Side-chain recognition between a minibinder and holo-[acyl-carrier-protein] synthase

The starting design was a helical minibinder of 76 residues, set against holo-[acyl-carrier-protein] synthase from Listeria monocytogenes serotype 4a. Nothing here was measured: every structure and every effect on binding was computed.

Target sequence: MIKGIGLDMIDLERVKQVVEKNPRFIERVLTEKEIKQFEKYEGNRKIEFLAGRFAAKEAYAKANGTGFGKHLSFTDVEILQVEDGRPHVTLPANAGENVFVSITHTARSAAAQVIIEI

Starting binder sequence: QSPFKFPKEELEDIKSFLNLYGPRPDGFMDRRILRAVVDMSLAKYSDAQFDALFDALAAQPYTNETFDRVAAQFLQ

Here is the predicted structure of the unmutated complex.
């Protein structure tokens, strides 16, 4: 049974400009494990990764029904690439929930969809 | 009630989140987005502190210059 569905899209240029002006901001969005994956990329691929994770985490918060705020921050959601390259939501790990994520991008935007099944 | 003060690093993070989300289509601050961003960025604050910040930002269309000018009134 579907608990919720979330969708989000973000401009890559916005992400690039924010990171250039506030480089430590990456730590407000990414977990330590995600940062390790992020650091393997260079140049525009870093921006695509961060934007994809931002969009996916926002989509998660929408699907969860709470949004971000006091009870859920970006670093409470963790999405890791596994060996086949597909993203998986590894946090939160709520019993009885299955979380599905898909991330895509164009030259200008990143988009993500999350479905939470209970 | 003392004047509301925010740490400089948290104000920079608030600005960064706000720039990622962007303003409303009419160019003004979205109250719901500001609430979410402040909740993620500050451990504790009162509704009065939030209202003061929102009122100051929402008095004109959002720009980085407006945020910087308003944020100066709220620095620690």
């Amino acid at each position: 049974m579907i608990k919720g569905i979330g969708l989000d899209m973000i401009d890559l240029e916005r992400v690039k400009q924010v990171v250039e002006k506030n480089p430590r901001f990456i730590e407000r969005v990414l977990t330590e494990k995600e940062i390790k994956q992020f650091e393997k990329y260079e140049g525009n691929r870093k921006i695509e990764f961060l934007a994809g994770r931002f969009a996916a985490k926002e989509a998660y918060a929408k699907a969860n029904g709470t949004g971000f705020g006091k009870h859920l921050s970006f670093t409470d959601v963790e999405i890791l690439q596994v060996e086949d390259g597909r993203p998986h939501v590894t946090l939160p790990a709520n019993a009885g929930e299955n979380v599905f994520v898909s991330i895509t991008h164009t030259a200008r935007s990143a988009a993500a969809q999350v479905i939470i099944e209970i | 009630q003392s004047p509301f003060k925010f740490p400089k690093e948290e104000l920079e993070d608030i600005k960064s989140f706000l720039n990622l989300y962007g303003p409303r289509p009419d160019g003004f601050m979205d109250r719901r987005i500001l609430r979410a961003v402040v909740d993620m960025s500050l451990a504790k604050y009162s509704d009065a502190q939030f209202d003061a910040l929102f009122d100051a930002l929402a008095a004109q269309p959002y720009t980085n210059e407006t945020f910087d000018r308003v944020a100066a009134q709220f620095l620690q």

The binder's first helix made most of the contacts. At its polar end, E9 lay against target R24, D13 formed salt bridges with target R24 and R28, and both D13 and S16 hydrogen-bonded to target N22. Further along, F17 and L20 covered a hydrophobic patch around target F25 and F54, while Y21 hydrogen-bonded to target E58. From the second helix, D39 and M40 rested on the target loop containing F68, G69 and K70. This design was the current lead at the outset, and each variant was built on the lead of the moment.

1. S16->L with M40->V was predicted to weaken binding greatly. L16 lost the hydrogen bond to target N22, and the shorter V40 left target F68 and G69 for F25 and V29. The whole binder shifted, and D13 and F17 no longer pressed against target R28. Either mutation could have caused the movement.

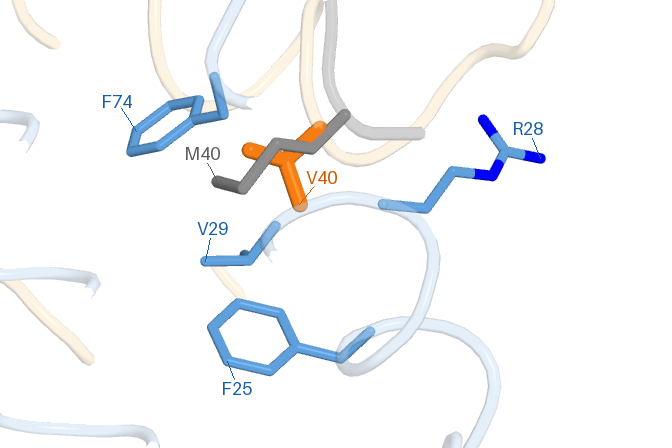
M40->V near target F25, R28, V29 and F74, with the old binder laid onto the new pose (old side chain gray, new one orange, target residues blue). The close-ups each come from a single predicted structure, whose polar contacts are dashed; the description keeps to bonds found in a majority of the models.

2. The pair A36->L and M40->P was predicted to weaken binding. In the second helix, L36 only grazed the target, as alanine had. P40 touched target G69 and S73 but gave up F68, F74 and a backbone hydrogen bond to target R28. Proline probably lacked the reach for those rings, and may have strained the helix.

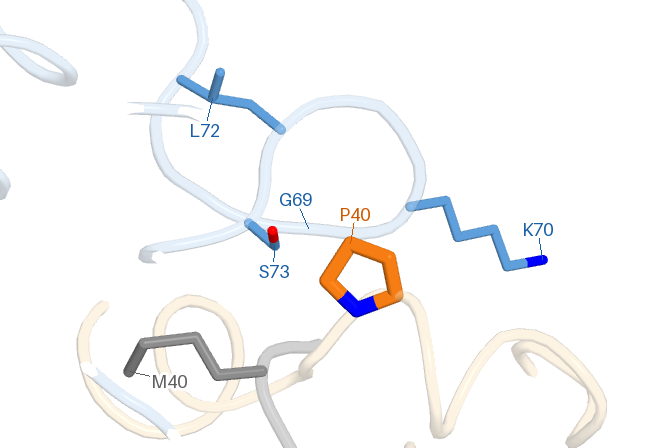
M40->P near target G69, K70, L72 and S73, with the old binder laid onto the new pose.

3. R35->Q alone was predicted to weaken binding. Neither residue at this second-helix position held a lasting contact with the target, yet binder Y21 lost its backbone hydrogen bond to target R14 and its packing against target F54. The contacts did not reveal how the effect travelled.

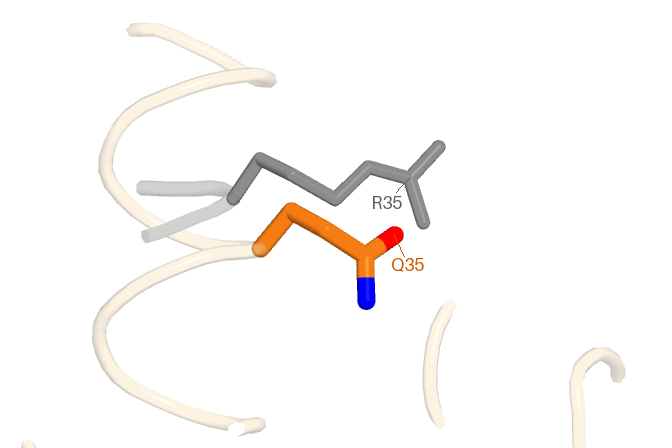
R35->Q, with no target residue near enough to draw.

4. Three first-helix mutations, E12->K, D13->L and F17->Y, were predicted to weaken binding severely, and no reliable bound arrangement emerged. E12 had been peripheral, but D13 had paired with two target arginines and F17 had sat among target F25, F54 and F74. Removing negative charge and burying a hydroxyl were both plausible costs.

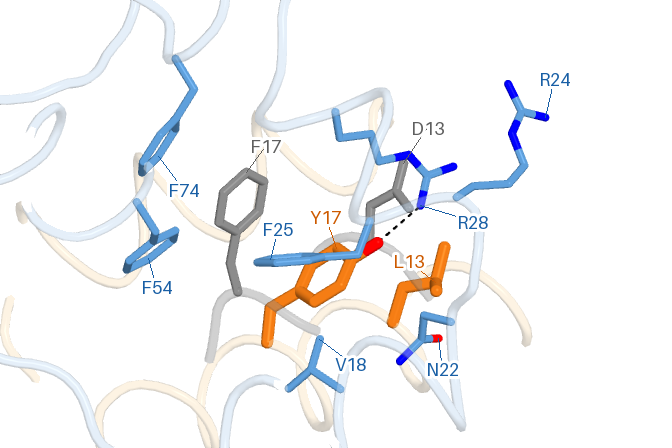
F17->Y and D13->L among target N22, R24, F25, R28, F54 and F74.

5. Combining L20->K with A36->Q weakened predicted binding sharply and left the binder's placement uncertain. L20 had been surrounded by target I10, V15, V18, F25 and F54, a nonpolar setting likely to disfavor a lysine's charge. Any contribution from Q36 could not be separated.

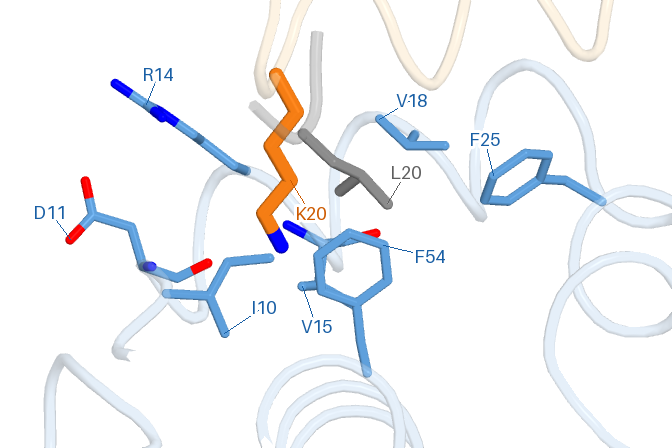
L20->K near target I10, V15, V18, F25 and F54, with the variant laid onto the earlier pose.

6. S16->Y, G22->E and S41->D together were predicted to weaken binding greatly. The model gave no trustworthy pose, so only the old contacts offered clues. Tyrosine may have been too large where S16 had met target N22 and F25, and the binder loop may have needed glycine's flexibility. S41 had merely brushed target R28.

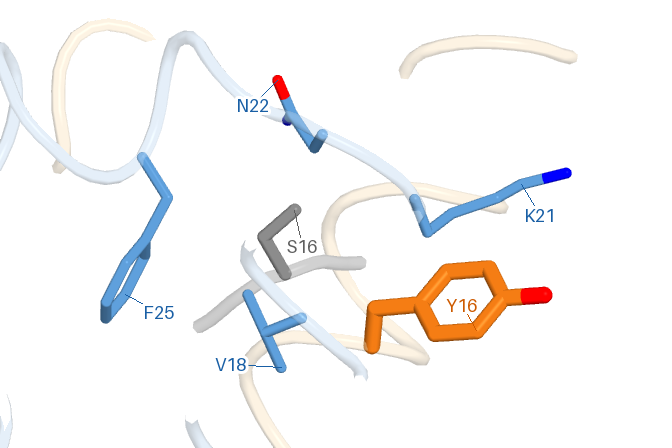
S16->Y beside target V18, K21, N22 and F25.

7. L20->V was predicted to strengthen binding, and this variant became the current lead. Valine kept contact with target V15, V18, F25 and F54, although target I10 and the backbone hydrogen bonds from binder positions 20 and 21 to target R14 were lost. Binder F17 now also reached target V29, suggesting that the compact, beta-branched residue let the helix settle better on the patch.

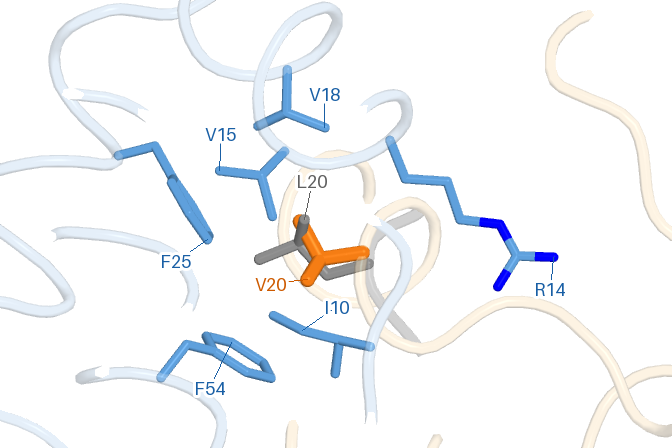
L20->V among target I10, R14, V15, V18, F25 and F54.

8. N19->M with V20->I left predicted binding essentially unchanged. M19 leaned on target V18, which asparagine had only skimmed, while I20 kept valine's partners and restored a backbone hydrogen bond to target R14. The patch seemed to accept another beta-branched residue, but the current lead retained N19 and V20.

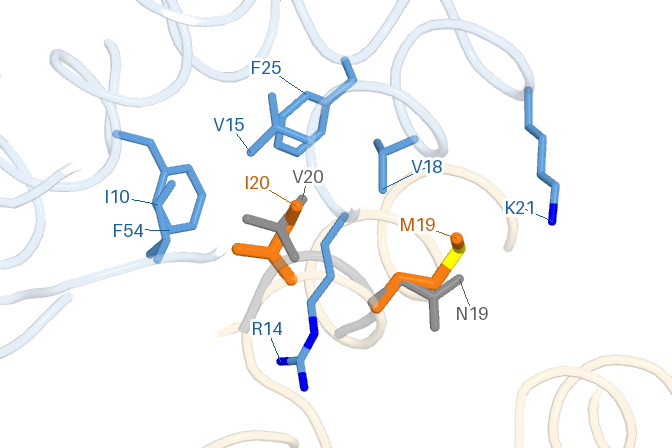
V20->I and N19->M near target R14, V15, V18, F25 and F54.

9. The variant carrying E12->T, D13->S and S41->E was predicted to weaken binding drastically, and could not be placed with confidence. E12 had rested on target N22, and S41 had lain at the fringe of target R28. Serine could not reproduce the salt bridges of D13, a likely loss that the new acid at position 41 evidently did not rescue.

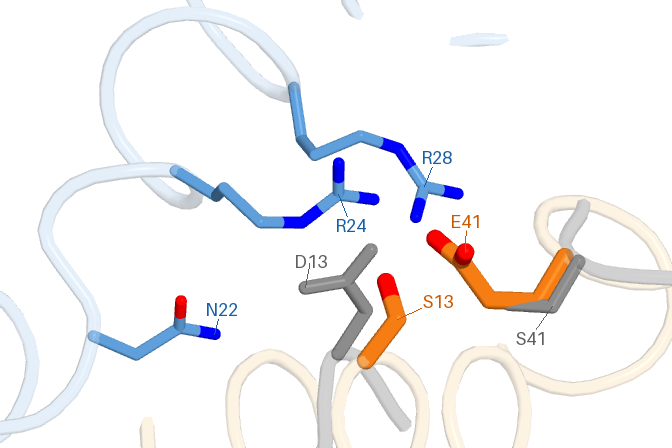
D13->S and S41->E near target N22, R24 and R28, with the variant laid onto the earlier pose.

10. Three second-helix mutations, R32->E, A36->S and S41->V, were predicted to strengthen binding, and all entered the current lead. Two glancing contacts became definite: the S36 hydroxyl hydrogen-bonded to the backbone of target F68, and V41 packed against target R28. Position 32 still had no steady partner. Elsewhere, binder E12 gained a salt bridge with target R24, and Y21 recovered its backbone hydrogen bond to target R14. No single mutation could be given the credit.

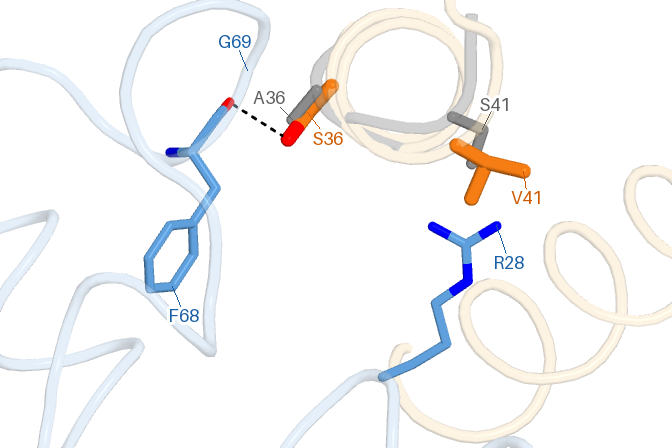
A36->S and S41->V beside target R28, F68 and G69.

11. Y21->H was predicted to weaken binding. Histidine preserved the hydrogen bond to target E58 but lost the packing against target F54 and the backbone bond to target R14. The bridge from binder E12 to target R24 also lapsed. Tyrosine's larger ring therefore appeared to contribute something that the polar contact alone could not supply.

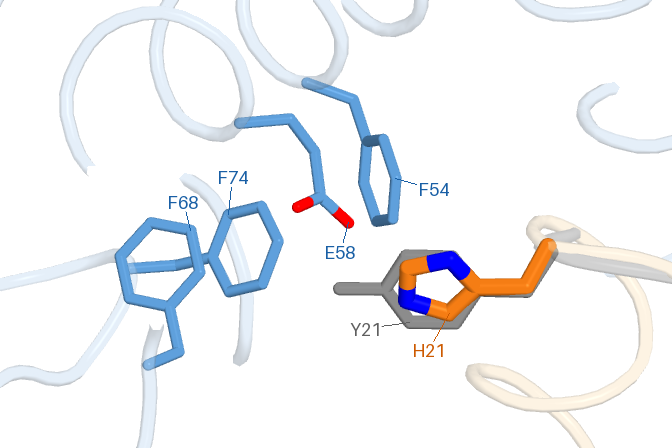
Y21->H near target F54, E58, F68 and F74.

12. With D13->E and V20->Y, binding was predicted to weaken greatly, and no dependable pose was found. Tyrosine probably overfilled the space that valine had occupied between target V15, V18, F25 and F54. Glutamate kept the charge of D13, but its extra length may have upset the contacts with target N22, R24 and R28.

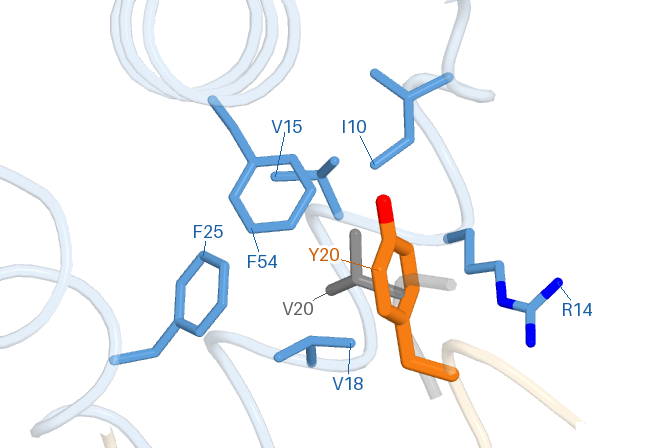
V20->Y among target I10, R14, V15, V18, F25 and F54.

13. E9->D with F50->R was predicted to strengthen binding, and both were carried into the current lead. D9 kept the earlier contacts with target R24 and added a salt bridge to it. In the third helix, where F50 had made no steady contact, R50 lay against target K70 despite their like charges. Binder E10 gained a salt bridge with target R28, A43 met target K70, and the backbone bond to target R14 passed from binder Y21 to N19. Fuller pairing of the target arginines may explain the gain, though neither mutation was tested alone.

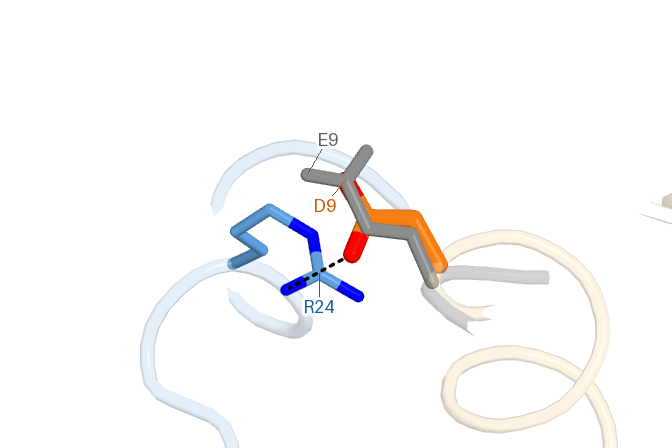
E9->D beside target R24.

14. D39->R made no appreciable difference to predicted binding and was not kept. Arginine stayed against target G69 but lost target K70. Tolerance of a charge reversal suggested that the acid at this second-helix position contributed little.

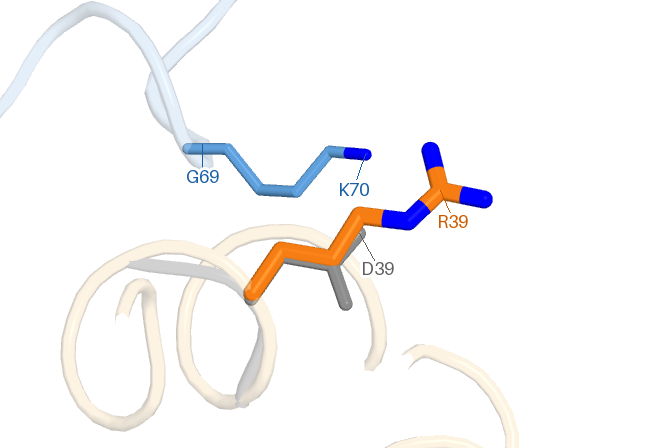
D39->R beside target G69 and K70.

15. Predicted binding held level with D39->A and M40->F, so the current lead stood. F40 touched the same target residues as methionine had: F68, G69, S73 and F74. A39 kept only target G69, and binder R50 no longer packed against target K70. This surface appeared to accept either large hydrophobic side chain at position 40.

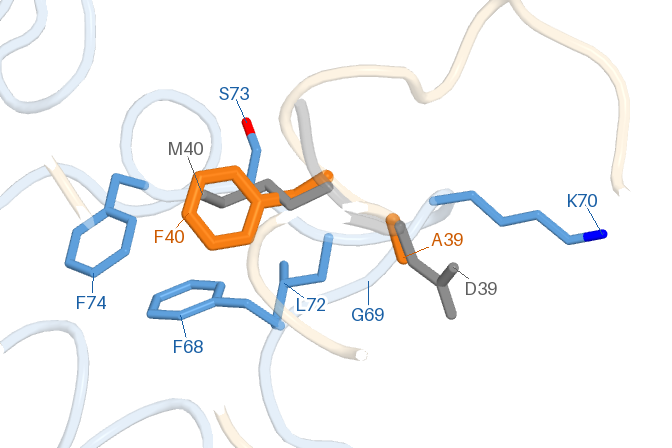
M40->F and D39->A along target F68, G69, K70, S73 and F74.

16. F17->L with V20->A was predicted to weaken binding. L17 retained target F25 and F74 but lost R28, V29 and F54, and A20 no longer reached target V15 or V18. Binder E12 and N19 also lost polar contacts, although S36 gained packing against target F68. The two smaller side chains probably left the hydrophobic patch underfilled.

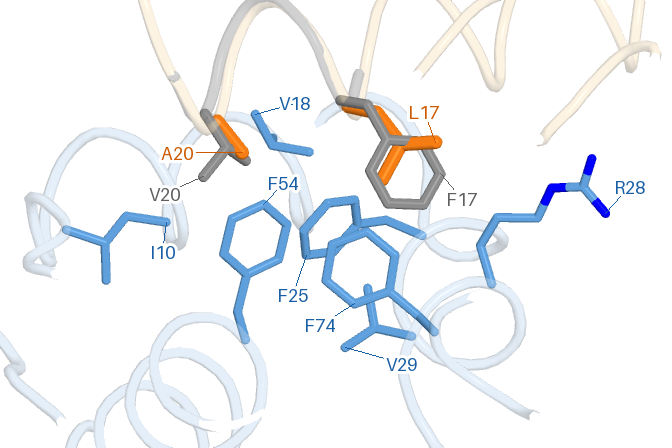
V20->A and F17->L near target V18, F25, R28, V29, F54 and F74.

17. E10->Y, S16->I and A43->D were together predicted to weaken binding. Y10 forfeited the salt bridge with target R28 and found no lasting partner. I16 lay against target N22, R24 and F25, but neither it nor binder D13 hydrogen-bonded to N22. In the binder loop, D43 touched target K70 as alanine had. The added nonpolar bulk seemed a poor exchange for the lost polar bonds.

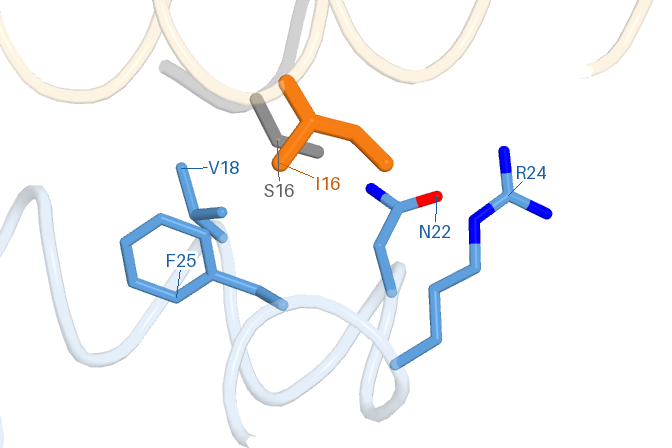
S16->I near target V18, N22, R24 and F25.

The best design overall was variant 13, which carried E9->D, L20->V, R32->E, A36->S, S41->V and F50->R. It was predicted to bind far more strongly than the starting design, through a confidently modelled interface that also included a salt bridge from binder D47 to target K70.

Final binder sequence: QSPFKFPKDELEDIKSFLNVYGPRPDGFMDREILRSVVDMVLAKYSDAQRDALFDALAAQPYTNETFDRVAAQFLQ

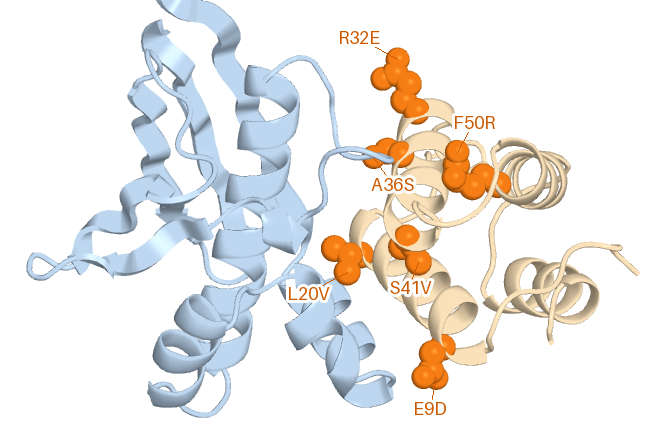
The whole final complex, with the target pale blue, the binder pale orange and the side chains that differ from the start as orange spheres.

For this target, the predictions favored a first helix with an acidic end and a hydrophobic end. Acids at binder positions 9, 10, 12 and 13 engaged target R24 and R28, while a small polar residue at 16 bonded to target N22. The patch around target F25 and F54 was best served by binder F17, valine or isoleucine at 20, and Y21, which also reached target E58. On the second helix, the favored designs placed methionine or phenylalanine at 40 against target F68 and F74, supported by S36 and V41, while position 39 was permissive.

The predictions disfavored variants that replaced binder D13, enlarged S16, shrank the rings at 17 or 21, put a charged, aromatic or very small residue at 20, or placed valine or proline at 40. Most of these warnings came from combined mutations, so they apply less certainly to each one alone. The result for R35->Q also suggested caution with binder residues that lack a steady target contact.